Q: Which surface of the target does the binder cover?

A: A mostly helical patch of the bacterial potassium transporter protein TrkA, hydrophobic in the middle and charged around the rim. Two binder helices lie across it. The structures and every effect on binding described here come from calculation, not from experiment.

Q: Here is the target: MRQIAVIGLGKFGVSVARELCEKGAQVIAIDKNKERVEDLKHCVSYAATLDAVDKDALKSVGIQDIDIAIVSIGDDIEANLLATLLLKKLGVRKIWSRAISPLQQEILKALEVDEIINLEEEMGKIVARSLVSTSITKHIPLSSGHSIAEIKIPQAFIGKSIREINPREKFNINIVAIKKKIPQIDELGERTFGELIEDVPSPNKPLEEEDILLVVGTDENIKRFSER

And the 92-residue starting binder: GDEEKKRRRKKFKKLFSKIFKVVKKYLKIFKDKKTQKALIKLWFKMILSLDDDPDDESKKEASKLIKKYAKLLKDVPGVKELAKELFDVLFN

A model of the two together, with the target as the first chain:
Amino acid sequence: MRQIAVIGLGKFGVSVARELCEKGAQVIAIDKNKERVEDLKHCVSYAATLDAVDKDALKSVGIQDIDIAIVSIGDDIEANLLATLLLKKLGVRKIWSRAISPLQQEILKALEVDEIINLEEEMGKIVARSLVSTSITKHIPLSSGHSIAEIKIPQAFIGKSIREINPREKFNINIVAIKKKIPQIDELGERTFGELIEDVPSPNKPLEEEDILLVVGTDENIKRFSER
Amino acid sequence: GDEEKKRRRKKFKKLFSKIFKVVKKYLKIFKDKKTQKALIKLWFKMILSLDDDPDDESKKEASKLIKKYAKLLKDVPGVKELAKELFDVLFN
């Protein structure tokens, strides 16, 4: 069973802590504000009111024995960095830390934390892509300029099969799965839609207008494919 | 006791903030990524040296780190000024 500390219980930290608890993790929730701690006391495994820049207080809750600590103090960059440094000194196995500025991000990179969470920047990128009208709805970078992406079916490919499109030879990408809309009736009798994922897409079946293609390739090749 | 630990912690937090202010300034001045990374590592080691008790001995250890890194970065413009500002924060 995974033990996870969430340090800093602003809106982001509270959301993370609640989701971790719902997924069965053992959560230690930490904030210097007693009211924030009390709000989560009944949700998490343990909730502690303490100052995360107090090394002895961190030791008292057993922070050195946890699997992952996430530092999400967003309103005090110095406190966030000092807490991160103390966790490294205490030998915490994995440290995730939130960054709200480019400078803070560079510092955290140089400190070699395991993950940097740049919530506002990443969400801003997602929103901007959506507003500029891209066919790419999700984008997960891999190393070496390769990515996994969800793309809306290009207009040119509607009604064609994967074999006819020939993405491997013509575009140097792989279509790994297809997300399809399927009609459903909700509990009020109203028409709605669910999703069906074809993990092993048929090479011969015509693609449909509302299909979403999960593809793998270089960023350049995915873009070229998605723009058709 | 507990009151002595609180006093030490307040002194450390104040010193931490002063050091971080200098580090932020020079991270914006230095353009080279290797130099920026070296400055951050210096900062990390200084903060660990001053950790619970920024007494004269821990400040001497921090000053040795400043001298070590200033020597490693001797060819980088601004390193002498950085070292002077960090010494001033530690001892003045």

Each variant is compared with the parent, the best design so far. Swaps are in the binder, and the residues they touch are the target's. What does Phe16Val/Lys24Trp/Lys28Trp do?

A: Phe16 rests on Glu78 and Leu82, Lys24 on Leu103, and Lys28 has no lasting partner. The variant is predicted to be strongly deleterious. Trp24 adds Ile77 and Trp28 finds nothing, while Val16 loses Glu78 and the binder's Phe12 and Phe20 also shed contacts. Valine may be too short here.

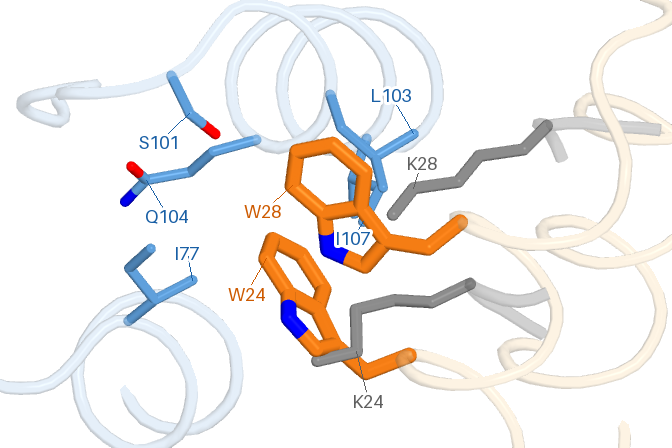
Lys24Trp/Lys28Trp near target Ile77, Leu103 and Ile107, with old side chains gray, new ones orange and target residues blue. In every panel, a dashed line is a polar contact in that particular model; some don't hold up in repeat predictions, and the text doesn't count them.

Q: And Phe16Met/Asp52Pro?

A: Besides the Phe16 contacts, this alters Asp52, a loop residue paired with target Lys55. The calculation heavily disfavors it and cannot place the binder reliably. Losing either the ring or the charge could be responsible.

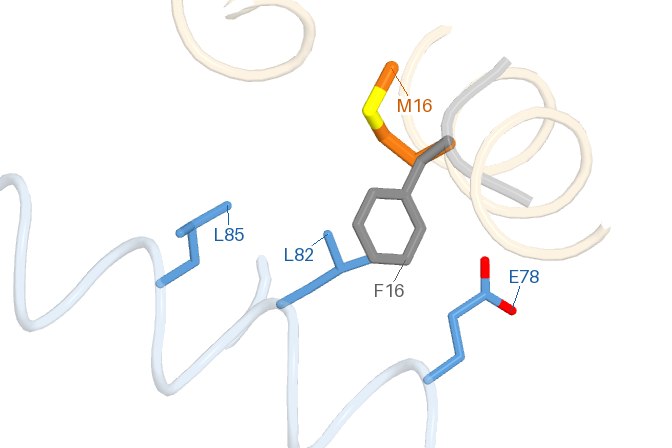
Phe16Met beside target Glu78, Leu82 and Leu85.

Q: What about Phe12Asp/Lys33Ala/Phe44Tyr?

A: Phe12 sits against Leu82, Lys33 grazes Glu106, and Phe44 covers Leu85 and Leu111. This variant badly underperforms in silico, with no trustworthy binding mode. A carboxylate facing leucine is a plausible cost.

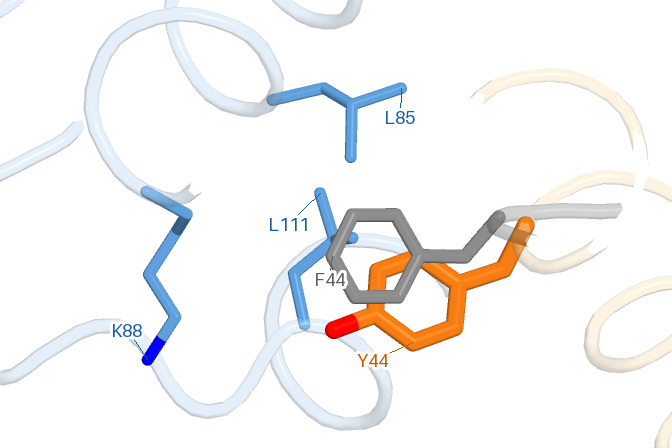
Phe44Tyr beside target Leu85, Lys88 and Leu111.

Q: How does Lys33Leu/Lys37Glu fare?

A: These lysines only brush Glu106 and Ala110, respectively. The pair is predicted to be very deleterious, and the binder's placement becomes uncertain. Such light contacts don't explain it, though lost positive charge near Glu106 might matter.

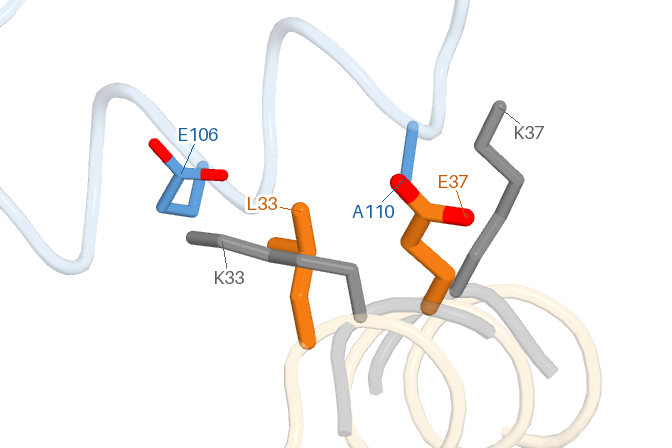
Lys33Leu/Lys37Glu near target Glu106 and Ala110.

Q: Phe16Ile/Lys37Tyr?

A: Phe16 lies on Glu78 and Leu82, and Lys37 skims Ala110. The swaps are strongly disfavored by the calculation, which leaves the complex poorly defined. Branched isoleucine may be a poor substitute for a flat ring.

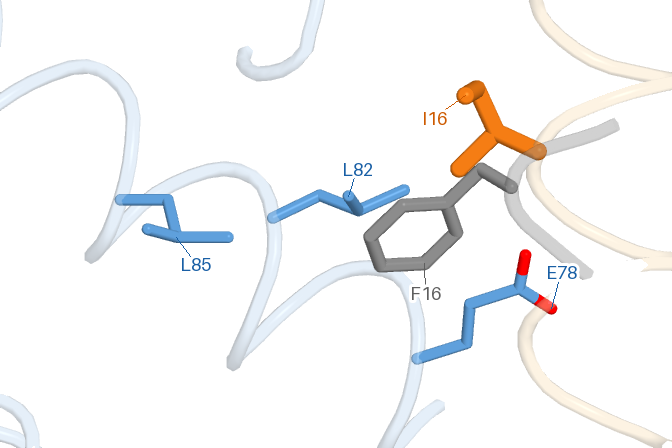
Phe16Ile beside target Glu78, Leu82 and Leu85.

Q: What happens with Phe16Leu/Ile40Leu?

A: Phe16 changes alongside Ile40, which contacts Ile107 and Ala110. In silico the variant underperforms by a wide margin, without a dependable pose. Both positions stay hydrophobic, so shape probably matters.

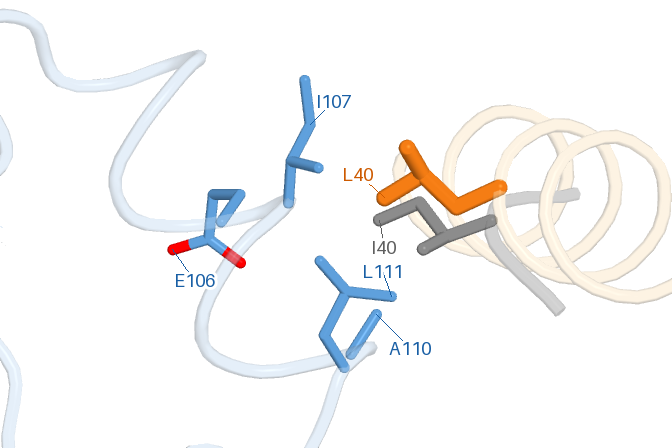
Ile40Leu beside target Glu106, Ile107, Ala110 and Leu111.

Q: And Phe16Asn/Leu27Asp/Asp52Tyr?

A: Leu27 touches Leu103 and Ile107, Phe16 touches Glu78 and Leu82, and Asp52 pairs with Lys55. The predicted effect is severely deleterious, and no reliable arrangement emerges. Two hydrophobic side chains turn polar and a charge pair goes, so blame is hard to assign.

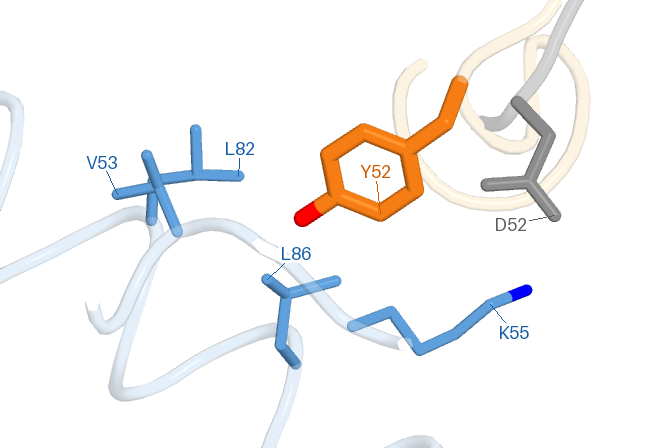
Asp52Tyr, laid onto the parent's pose, near target Val53, Lys55 and Leu86.

Q: What does Phe12Tyr/Phe20Leu/Phe44Lys do?

A: Phe12 meets Leu82, Phe20 spans Glu78, Leu81 and Ile107, and Phe44 covers Leu85 and Leu111. The calculation strongly disfavors the combination. Tyr12 keeps Leu82, and Lys44 trades Leu85 for Ala110, hydrogen bonding to its backbone. Leu20 loses Ile107, as do the binder's Leu27 and Ile40. Gains elsewhere apparently cannot offset the thinner hydrophobic cover.

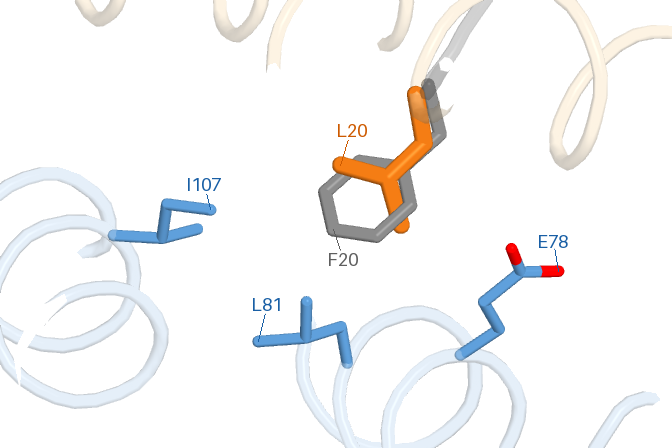
Phe20Leu beside target Glu78, Leu81 and Ile107.

Q: How about Phe16Tyr/Gln36Arg?

A: Phe16 rests on Glu78 and Leu82, while Gln36 has no regular partner. This variant is predicted to be strongly beneficial and becomes the parent. Tyr16 keeps the ring contacts and hydrogen bonds to the backbone of both residues. Arg36 forms a salt bridge with Glu106, and the binder's Ile40 and Leu48 gain contacts. Adding polar bonds without giving up packing probably helps, though neither swap is tested alone.

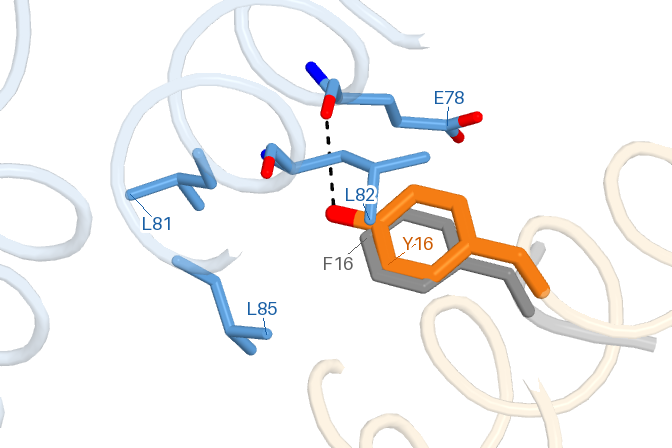
Phe16Tyr beside target Glu78, Leu81, Leu82 and Leu85.

Q: And Arg9Phe/Phe44Ile/Asp51Ser?

A: Arg9 pairs with target Asp54, and Phe44 covers Leu85 and Leu111. The binder's Asp51 bridges to Lys55 and Lys89 and touches Leu86. The variant outperforms its parent in silico, so these swaps are carried forward too. Phe9 lies across the target's Asp51, Val53 and Asp54, Ile44 adds Ala110, and Ser51 hydrogen bonds to Lys89. Broader packing may outweigh the lost salt bridges, which are often worth little when exposed to water.

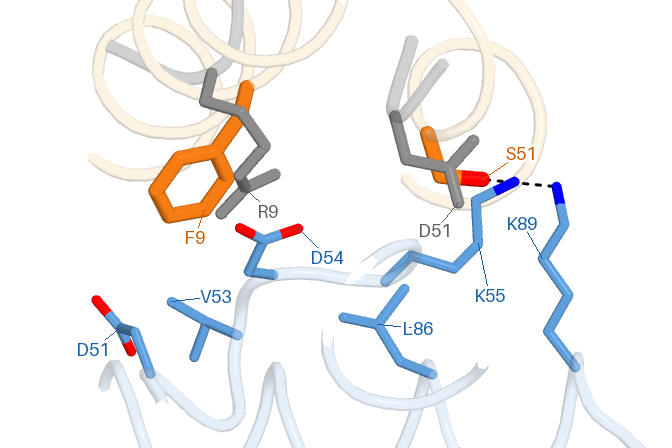
Arg9Phe/Asp51Ser near target Asp51, Val53, Asp54, Lys55 and Lys89.

Q: What comes of Ser17Tyr/Phe20Lys?

A: Ser17 hydrogen bonds to Glu78, and Phe20 now leans on Glu78 and Leu81. The pair is heavily disfavored, and the calculation settles on no convincing pose. Lysine could complement Glu78, but probably cannot replace a ring against Leu81.

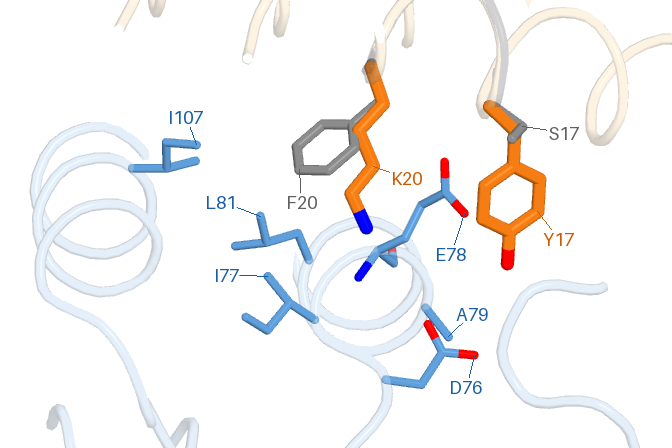
Ser17Tyr/Phe20Lys, laid onto the parent's pose, near target Ile77, Glu78 and Leu81.

Q: Phe20Glu/Asp52Glu?

A: Phe20 has those same partners, and Asp52 now bridges to both Lys55 and Lys89. The prediction is strongly deleterious, with the binder's position unresolved. Asp52Glu preserves charge, so the likelier culprit is an acid replacing the ring beside Glu78.

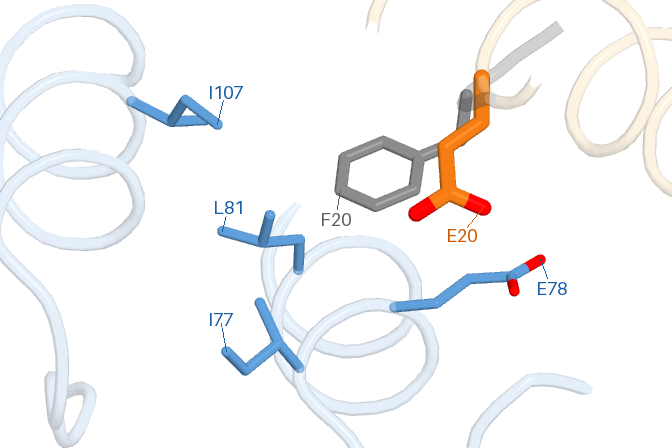
Phe20Glu beside target Ile77, Glu78, Leu81 and Ile107.

Q: What about Tyr16Asp/Leu48Ile?

A: Tyr16 supplies packing and hydrogen bonds at Glu78 and Leu82, and Leu48 contacts Leu85 and Lys89. The variant greatly underperforms in silico. Asp16 retains Leu82 but puts negative charge next to Glu78, which also loses its bond to the binder's Ser17. Ile48 hardly reaches its partners. Repulsion and looser packing probably both contribute.

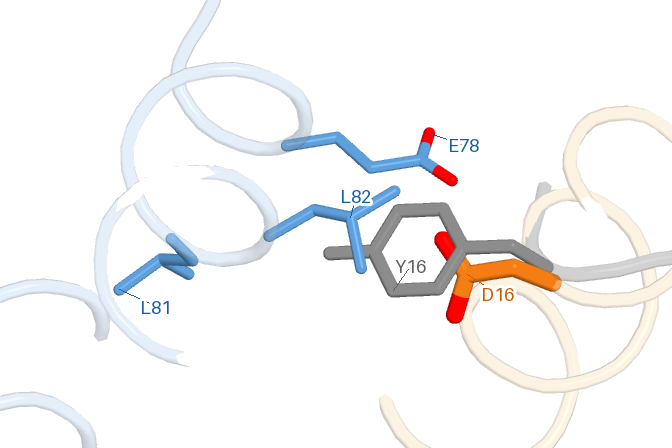
Tyr16Asp beside target Glu78, Leu81 and Leu82.

Q: And Ser17Lys/Ile44Val?

A: Ser17 bonds to Glu78, and Ile44 touches Leu85, Ala110 and Leu111. The calculation disfavors this sharply. Lys17 only grazes Glu78, forming no salt bridge, and the shorter Val44 loses Ala110. Either loss could matter.

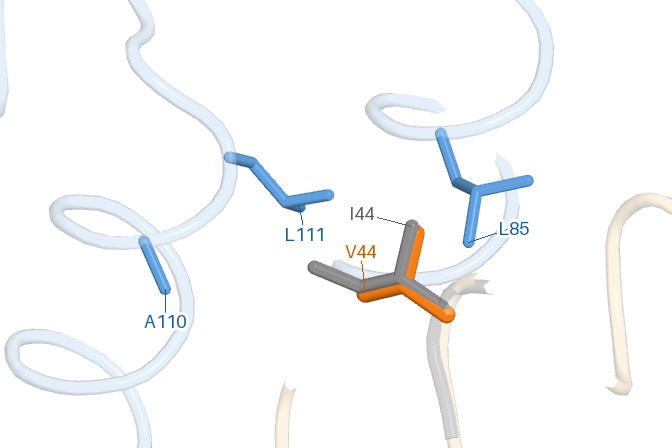
Ile44Val beside target Leu85, Ala110 and Leu111.

Q: How does Trp43Phe/Ile44Phe/Ser51Leu do?

A: Trp43 lies on Leu85 and Ile107, Ile44 on Leu85, Ala110 and Leu111, and Ser51 bonds to Lys89. The set is predicted to be neutral, so the parent stays. Phe43 has no persistent contact, but Phe44 picks up Ile107, and Leu51 nestles against Leu86 and Lys89. Gains and losses seem to cancel.

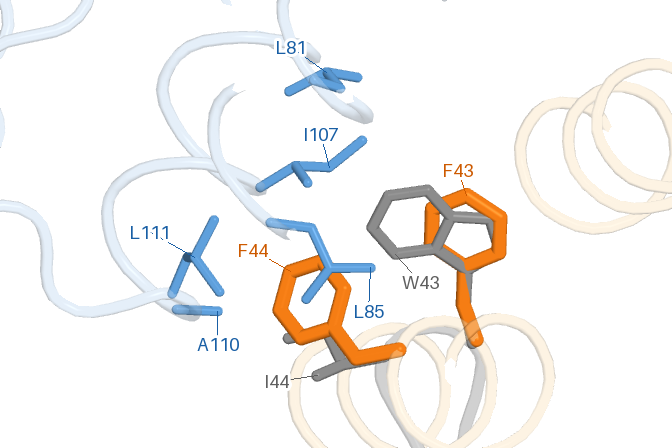
Trp43Phe/Ile44Phe near target Leu85, Ile107, Ala110 and Leu111.

Q: Ser17His/Trp43Leu?

A: Ser17 bonds to Glu78, and Trp43 contacts Leu85 and Ile107. In silico the variant about matches the parent, which is retained. His17 keeps the hydrogen bond and adds packing on Glu78, while Leu43 merely brushes Ile107 and the binder's Tyr16 loses its bond to Leu82. Either Trp43 is dispensable or histidine compensates.

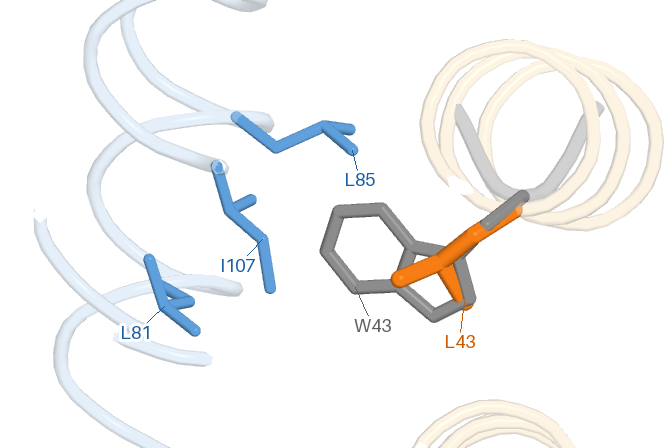
Trp43Leu beside target Leu81, Leu85 and Ile107.

Q: What does Tyr16Leu/Ile44Phe/Ser51Phe do?

A: Tyr16 holds Glu78 and Leu82, Ile44 touches Leu85, Ala110 and Leu111, and Ser51 bonds to Lys89. This one is disfavored by the calculation. Leu16 keeps only Leu82, without hydrogen bonds, and Phe44 misses Ala110. Phe51 reaches Val53, Leu86, Lys89 and the Lys55 backbone, but the binder's Asp52 loses Lys55. Since Phe44 also appears in a neutral variant, losing the tyrosine is a likelier cause.

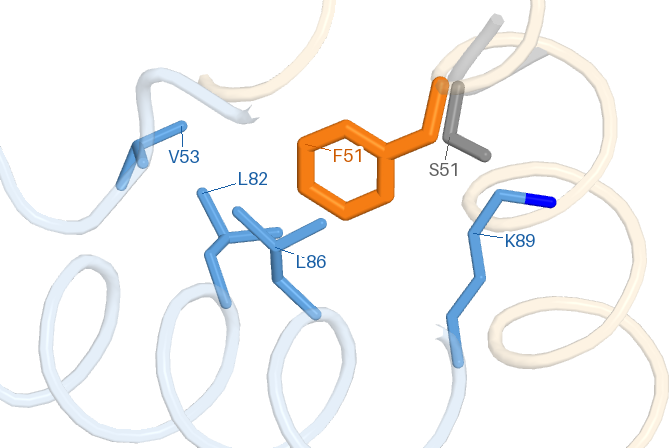
Ser51Phe beside target Val53, Leu82, Leu86 and Lys89.

Q: And Arg36Asn/Ile44Trp?

A: Arg36 pairs with Glu106, and Ile44 meets Leu85, Ala110 and Leu111. The swaps are predicted to be strongly deleterious. Asn36 finds no partner, and Trp44, for all its bulk, loses Ala110. The missing salt bridge may well matter, but it is not isolated.

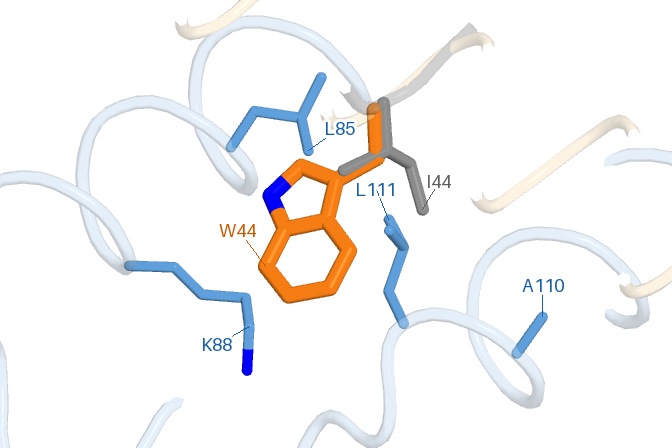
Ile44Trp beside target Leu85, Lys88, Ala110 and Leu111.

Q: Which design is best overall?

A: The one carrying Arg9Phe/Phe16Tyr/Gln36Arg/Phe44Ile/Asp51Ser, which far outperforms the start in silico and has a confidently modelled interface: GDEEKKRRFKKFKKLYSKIFKVVKKYLKIFKDKKTRKALIKLWIKMILSLSDDPDDESKKEASKLIKKYAKLLKDVPGVKELAKELFDVLFN

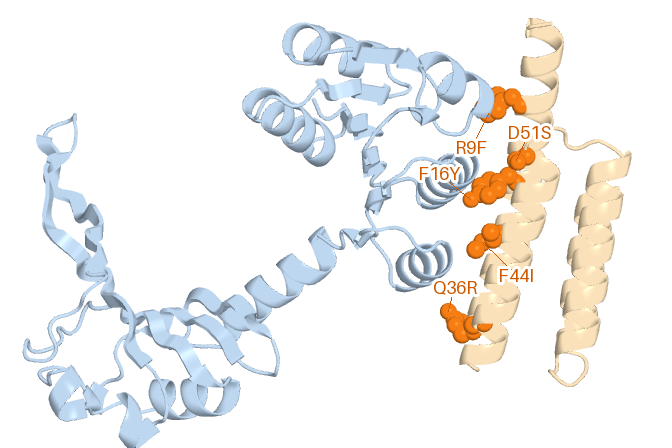
The final complex, with the target pale blue, the binder pale orange and side chains that differ from the start as orange spheres.

Q: So what does this target want from a binder?

A: Every variant combines swaps, so single-position preferences are inferences. The predictions favor hydrophobic cover over the target's Leu81, Leu82, Leu85, Ile107 and Leu111. On the binder's first helix, that means aromatic rings at 12, 16 and 20, with tyrosine at 16 also bonding to the backbone. On the second, it means isoleucine at 40, isoleucine or perhaps phenylalanine at 44, and leucine at 48.

At the rim, they favor the binder's Phe9 over Val53, Arg36 opposite Glu106, Asp52 near Lys55 and Lys89, and serine or perhaps histidine at 17 bonding to Glu78. Positions 43 and 51 look more tolerant. They argue against giving up the rings at 16 and 20, placing acids beside Glu78, and setting charges against the central leucines.